# Nanobody design against an ArsR family regulator from Cutibacterium granulosum

Target, an ArsR family transcriptional regulator: MGKYEDQPDREAIRLVHVCRALGDPLRLEAAALLFEAGELRCGDLAKSLGVPLSTLSPHLKTLREAGVTSARKEGTTRWSSLRVDDLNARFPGLVTALVAERSDHS

Starting nanobody, numbered sequentially along the chain: EVQLVESGGGLVQTGGSLRLSCTASGSLSSLWGVGWYRQVPGTQYELVAGIVSGGTINYEDSVKGRFTISRDNAKNTLYLQMNSLKPEDTGMYYCAGRKRGNLYLSWGQGTQVTVSS

Predicted complex (target, then binder):
């Protein structure tokens, strides 16, 4: 029951779980937006993604349980952030690849 | 940047219908997500309905079954068909969209929907 919700320790993050969690267009975009912003209220992230918060919440749980994101509660507000330092430590180059995906505009 | 222009708002009685339209100056299909948002005076914006990458459509729970979002790429137009309107649906409705990786939505200027009792 702390300020941060349950998430795997850095050393417990497994690549296969990260890849599975990022293997969804919504979750991949969520991760990219969190990298750009640093931290976002979950409601603001949902608005930017164009989905209801009720739709986004289970996706954020999937990302958090895989170790991709961290969530902290501040009063009634839940904040989400990308675990950049942990992912970089575990999988050098992963975060760079995640955010470097080109928007295909052709 | 994509410019978005809404139309179709107005005054309607409870139980009535309206159809909102949103035309874009750029390609709607190039956006990662595009949708309709609303604001009741004194509140924050909330998503009403959206179409995101891959064609997935999402609705806010209170409008499911009553509202239908659709897109006509040939006309570069996004639509919101609103049926069984309730006074709680009253608000300013905006068309908005974003490109992949861009935190900020591009917004239209909005169209007023007022549902009388």
């Amino acid at each position: 029951m702390g300020k941060y919700e349950d998430q795997p320790d850095r050393e417990a993050i497994r690549l296969v779980h990260v890849c599975r969690a990022l293997g969804d267009p919504l979750r991949l975009e969520a991760a990219a937006l969190l990298f750009e912003a640093g931290e976002l209220r979950c409601g603001d992230l949902a608005k930017s993604l164009g989905v209801p918060l009720s739709t986004l919440s289970p996706h954020l749980k999937t990302l958090r349980e895989a170790g991709v994101t961290s969530a902290r509660k501040e009063g009634t507000t839940r904040w989400s952030s990308l675990r950049v330092d942990d992912l970089n430590a575990r999988f050098p180059g992963l975060v760079t690849a995640l955010v470097a995906e080109r928007s295909d505009h052709s | 940047e994509v410019q978005l222009v809404e139309s179709g708002g107005g005054l309607v009685q409870t139980g009535g219908s309206l159809r909102l339209s949103c035309t874009a100056s750029g390609s709607l299909s190039s956006l990662w997500g595009v949708g309709w948002y609303r604001q009741v005076p004194g509140t924050q914006y909330e998503l009403v309905a959206g179409i995101v990458s891959g064609g997935t459509i999402n609705y806010e729970d209170s409008v499911k079954g009553r509202f239908t979002i659709s897109r006509d790429n040939a006309k570069n137009t996004l639509y919101l068909q609103m049926n069984s309107l309730k006074p709680e649906d009253t608000g300013m409705y905006y068309c908005a969209g974003r490109k992949r990786g861009n935190l900020y939505l591009s917004w239209g200027q909005g169209t007023q929907v007022t549902v009388s009792s």

All structures, and all gains, losses and ties in binding, are computational estimates rather than measurements.

## CDR1 and CDR3 against the target helices

Relative to the starting design, G33N+N102Q is predicted to make the nanobody a much better binder. In CDR1, G33 has no steady contact, whereas N33 hydrogen bonds to the backbone of target S48 and rests against L49. Binder position 102, in CDR3, only grazes target L33 before and after. The new asparagine contacts are the likelier cause, though neither mutation is tested alone. Both are carried forward.

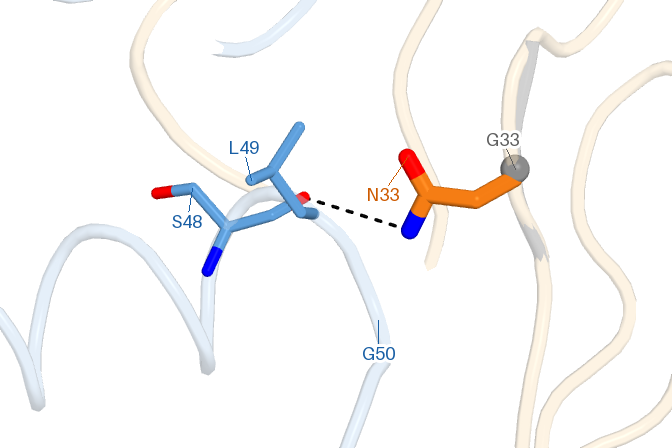
G33N near target S48, L49 and G50, with the old side chain in gray, the new one in orange and target residues in blue. Each close-up shows one of several predicted models, with close polar atoms joined by dashes; only those that persist from model to model count as bonds in the text.

The likely effect of R100S+L103N, both in CDR3, is that binding gets much weaker. Binder R100 forms a salt bridge with target E29, although it lies near the like charge of target R102. Binder L103 leans on target A37 and makes a backbone hydrogen bond to S48. The variant cannot be placed reliably, so its contacts are unknown, and it is dropped.

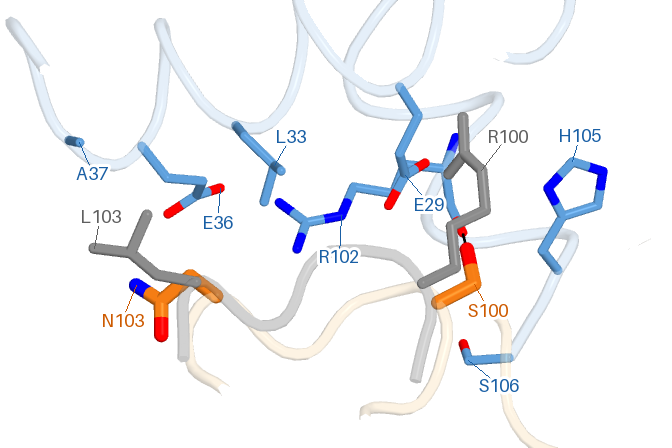
R100S+L103N near target E29, L33, A37 and R102.

The W32L+R98Y variant is expected to lose much of its affinity. In CDR1, W32 covers target L26, E29 and L49. In CDR3, R98 lies along target E29 and L33, forms a salt bridge with E29 and hydrogen bonds to the S48 backbone. No dependable binding mode emerges. Leucine offers less surface and tyrosine no positive charge, so either could be responsible.

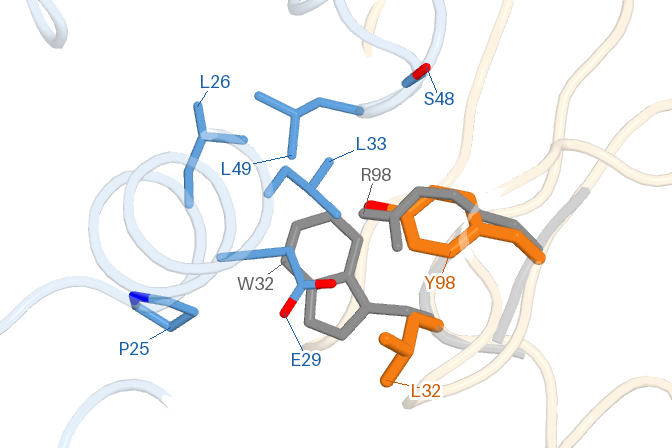
W32L+R98Y laid onto the earlier design's pose, with target L26, E29, L33 and L49.

The binder carrying R100S+L103I is predicted to outperform the best design so far. S100 trades the salt bridge for a hydrogen bond to target E29 and sits against R102 without a competing charge. I103 keeps the backbone bond to target S48 and touches E36 as well as A37. This design differs from R100S+L103N only at position 103, so isoleucine is strongly favored over asparagine there, probably because the site suits a nonpolar side chain. Both mutations are kept.

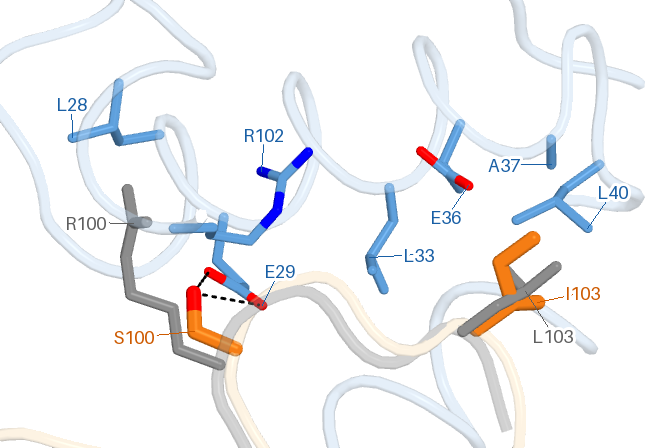
R100S+L103I near target E29, E36, A37 and R102.

Introduced into the best design so far, N58G+R98W produces a large predicted loss in binding. In CDR2, N58 rests on target loop residues V51 and P52, and glycine has no side chain to offer them. Tryptophan cannot reproduce R98's salt bridge to target E29. Both losses are plausible causes, but the modelled complex is too uncertain to separate them.

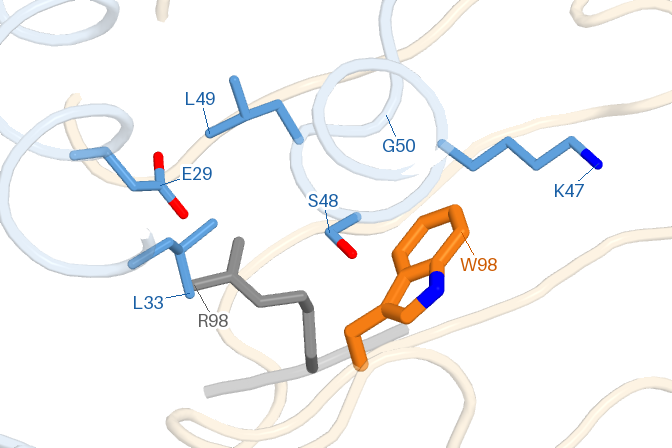
R98W near target E29, L33, S48 and L49.

Relative to the best design so far, R98P+S100G makes the nanobody a much poorer binder in the model. It removes the side chains behind both the salt bridge and the serine hydrogen bond to target E29. Proline and glycine may also reshape CDR3, though there is no trustworthy structure to show this.

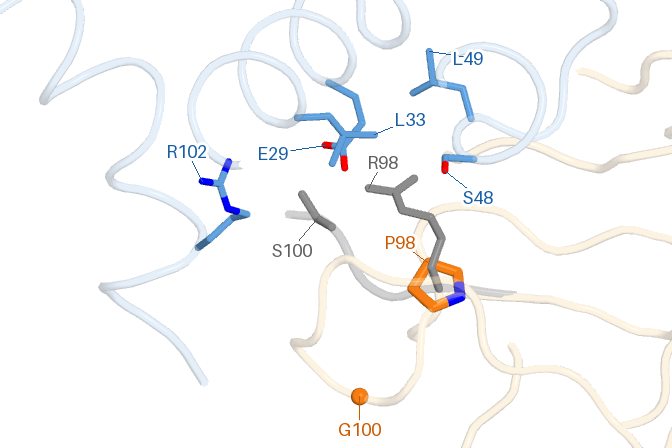
R98P+S100G laid onto the earlier design's pose, with target E29, L33 and R102.

## CDR2, CDR3 and the target loop around V51

The likely effect of N58H+S100K is that binding gets neither stronger nor weaker. H58 lies on target V51 and P52, as asparagine does. K100 gives up the hydrogen bond to target E29 for a salt bridge with E101 and a backbone bond to R102. Binder N33 shifts from target L49 to G50, and W32 loses target L26. Gains and losses may cancel, and neither mutation is kept.

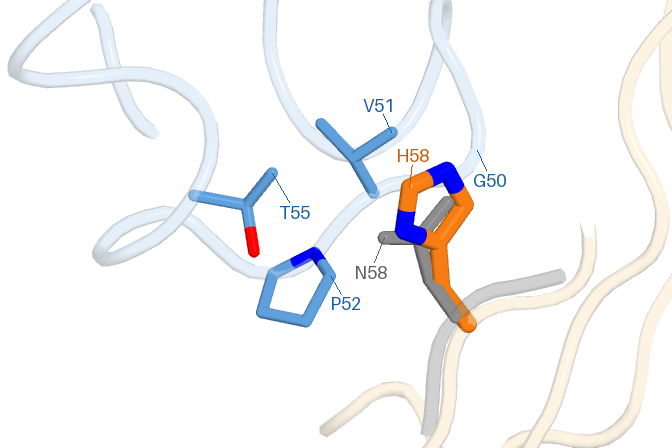
N58H near target G50, V51, P52 and T55.

The R98N+G101K variant is predicted to lose affinity sharply. N98 bonds to the target S48 backbone but loses the salt bridge to E29 and the contact with L33. K101 retains glycine's backbone bond to target E29 and also reaches A32 and V99. Framework residues Y37 and Y45 lose their hydrogen bonds to target K47. The lysine's new contacts apparently cannot make up for these losses.

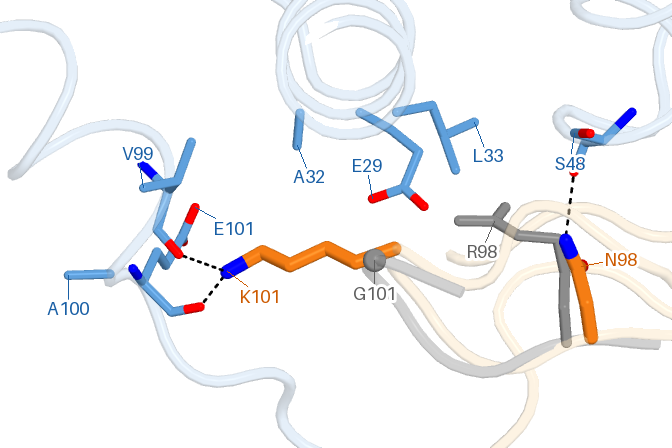
R98N+G101K near target E29, A32, S48 and V99.

The binder carrying N33Y+Y59T+I103V is expected to fall far short of the best design so far. Y33 touches target G50 in place of the S48 hydrogen bond and the L49 contact. In CDR2, Y59 only brushes target P52, and T59 makes no lasting contact. V103 keeps isoleucine's contacts and adds target L40. Position 33 is the likeliest culprit, and binder W32, Y45 and L47 also lose contacts.

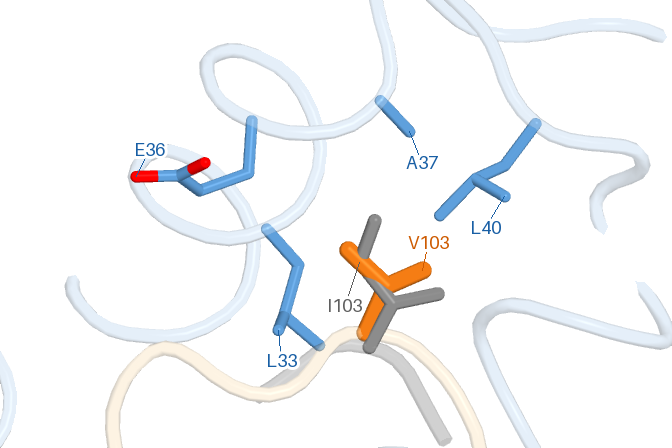
I103V near target L33, E36, A37 and L40.

Introduced into the best design so far, V52I+T56S+N58H produces a predicted gain in binding. All three lie in CDR2. V52 only skims target L49, G50 and V51, while the longer I52 settles against V51, a natural nonpolar partner. H58 maintains the contacts with target V51 and P52, and position 56 has no steady contact either way. The closer fit of I52 may explain the gain, but it is not isolated. All three mutations are carried forward.

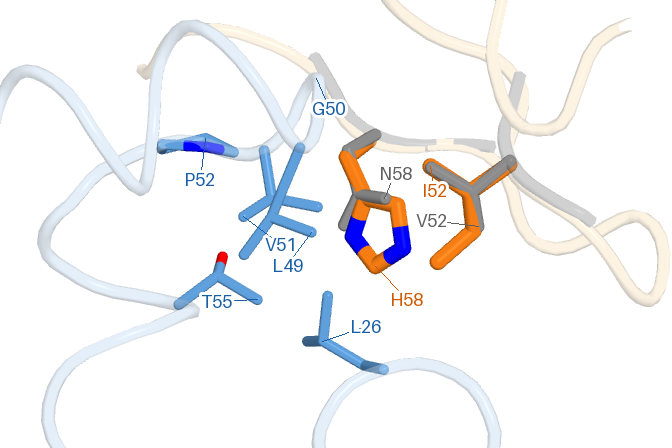
V52I and N58H near target L49, G50, V51 and P52.

## CDR3 position 103 and the CDR2 edge

Relative to the best design so far, S100K+I103F+L105M is predicted to make the nanobody a far poorer binder. K100 replaces serine's hydrogen bonds to target E29 and R102 with a salt bridge to E101. F103 keeps the backbone bond to target S48, but moves from E36 and A37 to L40, D44 and S48. Binder position 105 stays at the fringe of target K47 and S48. Since S100K also appears in a neutral design, the bulky ring is the stronger suspect.

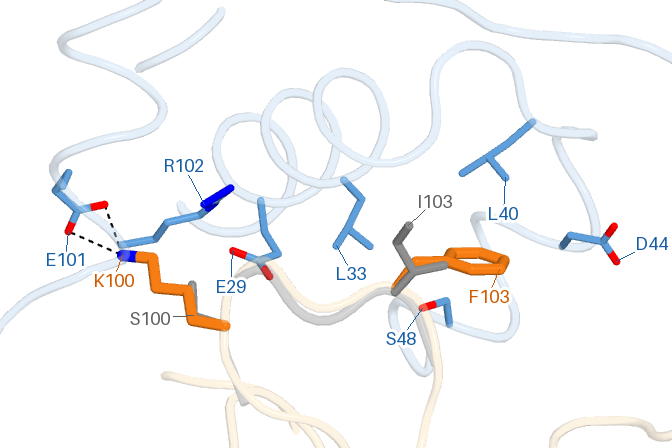
S100K and I103F near target E29, L40, D44 and E101.

The likely effect of S53D+I103V is that binding stays about the same. In CDR2, serine and aspartate both make only glancing contact with target P25. V103 preserves the contacts with target E36, A37 and S48 and adds L40. Valine thus seems tolerated, which suggests that the loss with N33Y+Y59T+I103V comes from the other mutations. The best design so far is unchanged.

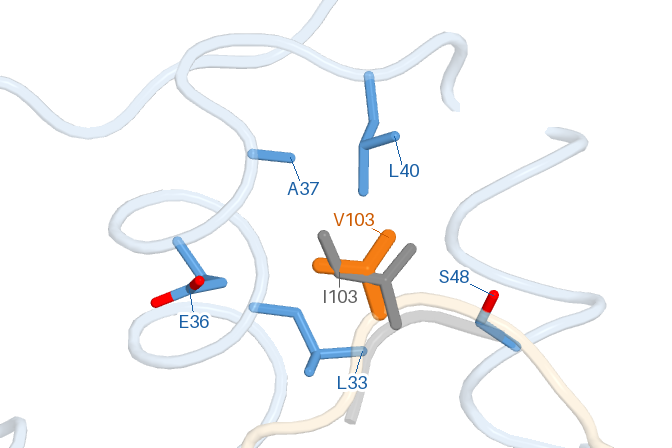
I103V near target E36, A37, L40 and S48.

The I52T+S53R variant is expected to lose a great deal of affinity. The smaller, more polar T52 no longer sits firmly against target V51. R53 reaches target E29, while binder W32 loses its contacts with L26, E29 and L49. The arginine may be crowding the tryptophan out, although the threonine could also contribute.

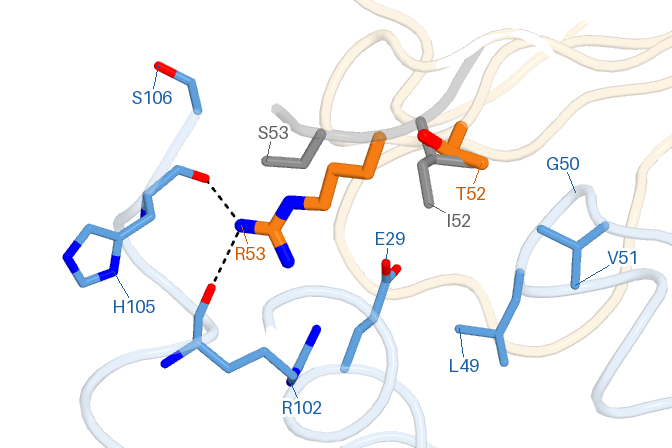
I52T+S53R near target E29, L49, G50 and V51.

## CDR1 and the surroundings of target E29 and L49

The binder carrying W32F+N33Q is predicted to underperform the best design so far by a wide margin. F32 touches target E29 but misses L26 and L49. Q33 hydrogen bonds to the backbone of target K47 and S48, yet loses L49. Binder I52 also leaves target V51, and S100 loses its bond to E29. A smaller ring beside a longer amide appears to fit this surface poorly.

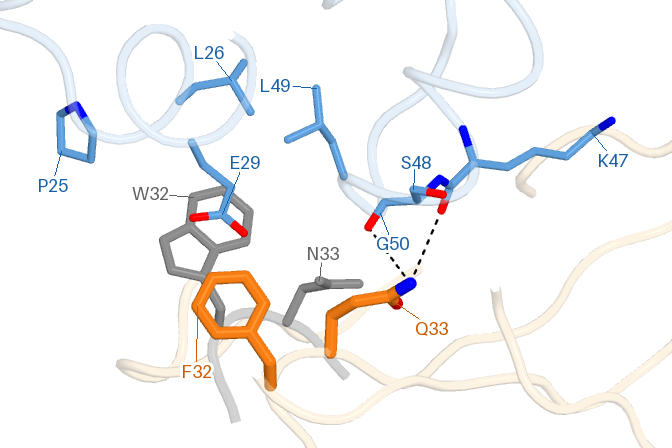
W32F+N33Q near target L26, E29, K47, S48 and L49.

Introduced into the best design so far, W32F+N33Y+H58V produces a large computed loss in binding. It replaces both CDR1 residues that touch target L49, along with the histidine lying on V51 and P52. The model finds no convincing placement. W32F and N33Y each appear in another design with a large predicted loss, so valine need not be the cause.

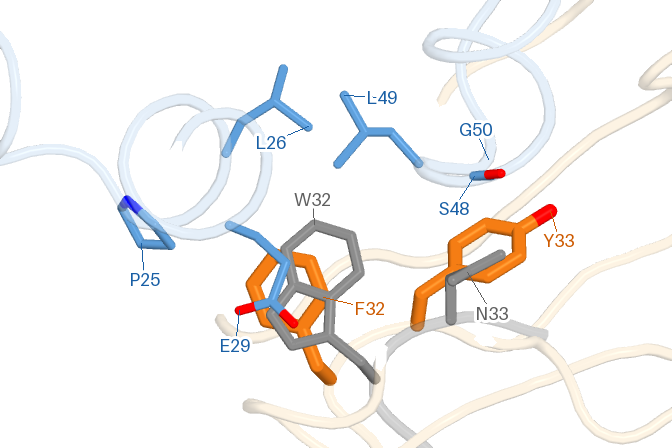
W32F and N33Y near target L26, E29, S48 and L49.

Relative to the best design so far, Y59R+K99G makes the nanobody a much poorer predicted binder. Binder position 59 only brushes target P52 with either side chain. In CDR3, K99 grazes target E29, and G99 has no steady contact. These small changes do not explain the result. The effect may be indirect, since binder I52 loses target V51 and S100 loses its bond to E29.

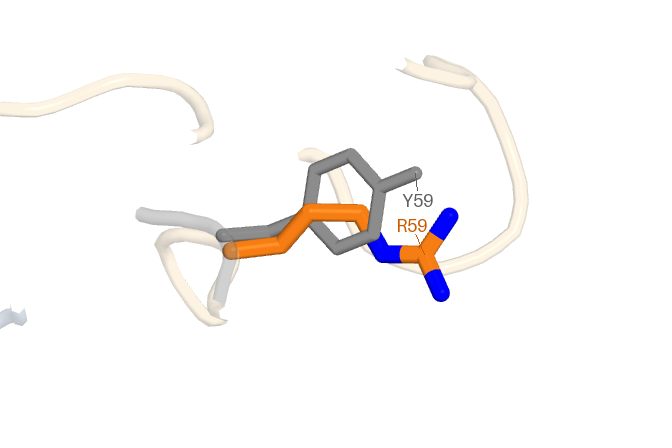
Y59R, with no target residue close enough to be drawn.

The likely effect of N33K+S53T is that binding gets far weaker. Binder S53 has only marginal contact with target P25, whereas N33 bonds to the S48 backbone and touches L49. The variant's position on the target is unresolved. A long, charged lysine may not fit where the short amide does, making N33K the more probable cause.

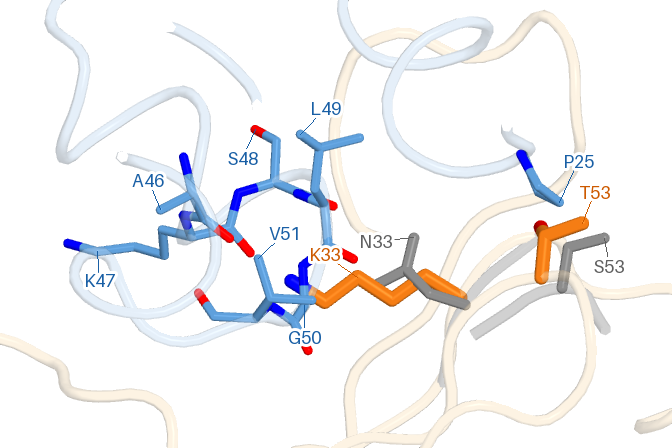
N33K+S53T laid onto the earlier design's pose, with target P25, K47, S48 and L49.

The G50L+R98L variant is predicted to lose affinity heavily. Binder G50, in CDR2, lies just within reach of target G50, where a leucine may lack room. L98 can provide neither arginine's salt bridge to target E29 nor its side-chain hydrogen bonding. No reliable complex is obtained, so the blame cannot be divided.

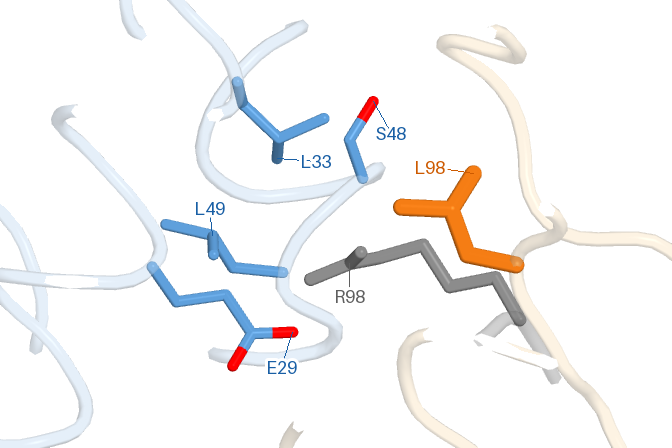
R98L near target E29, L33, S48 and L49.

## The whole interface

The best design overall carries G33N+V52I+T56S+N58H+R100S+N102Q+L103I. It is predicted to bind far better than the starting design, with a confidently modelled interface.

Final sequence: EVQLVESGGGLVQTGGSLRLSCTASGSLSSLWNVGWYRQVPGTQYELVAGIISGGSIHYEDSVKGRFTISRDNAKNTLYLQMNSLKPEDTGMYYCAGRKSGQIYLSWGQGTQVTVSS

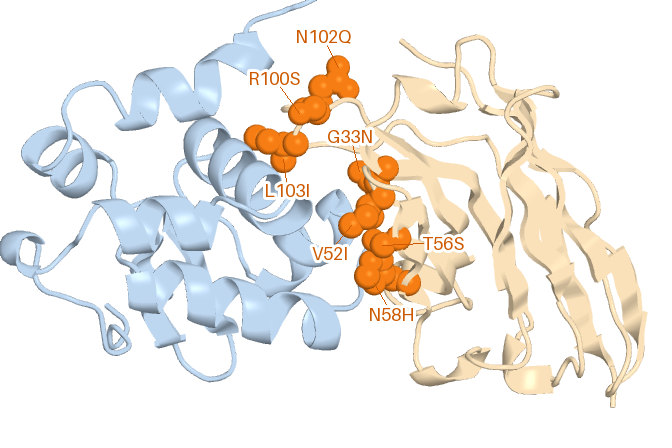
The final complex, with the target in pale blue, the binder in pale orange and side chains that differ from the start as orange spheres.

## What the target wants from a binder

The predictions favor polar partners for target E29 and the S48 backbone, surrounded by well-fitted nonpolar contacts. Binder R98 supplies the salt bridge to E29, while S100 and the G101 backbone add hydrogen bonds. In CDR1, the large ring of W32 covers target L26, E29 and L49, and the short amide of N33 bonds to S48. Every design replacing W32, N33 or R98 is predicted to bind far worse, though each also carries another mutation.

At binder position 103, the predictions favor a branched aliphatic side chain against target E36 and A37: isoleucine, with valine apparently tolerated. The target loop at V51 and P52 suits isoleucine at binder position 52 and histidine or asparagine at 58. Framework L47 also rests on this loop, while Y37 and Y45 hold target K47.

The predictions argue against asparagine at binder position 103 and, less certainly, against phenylalanine there, arginine at 53, smaller residues at 32, longer ones at 33 and loss of the charge at 98. A new contact offers little predicted benefit when it comes at the expense of established ones.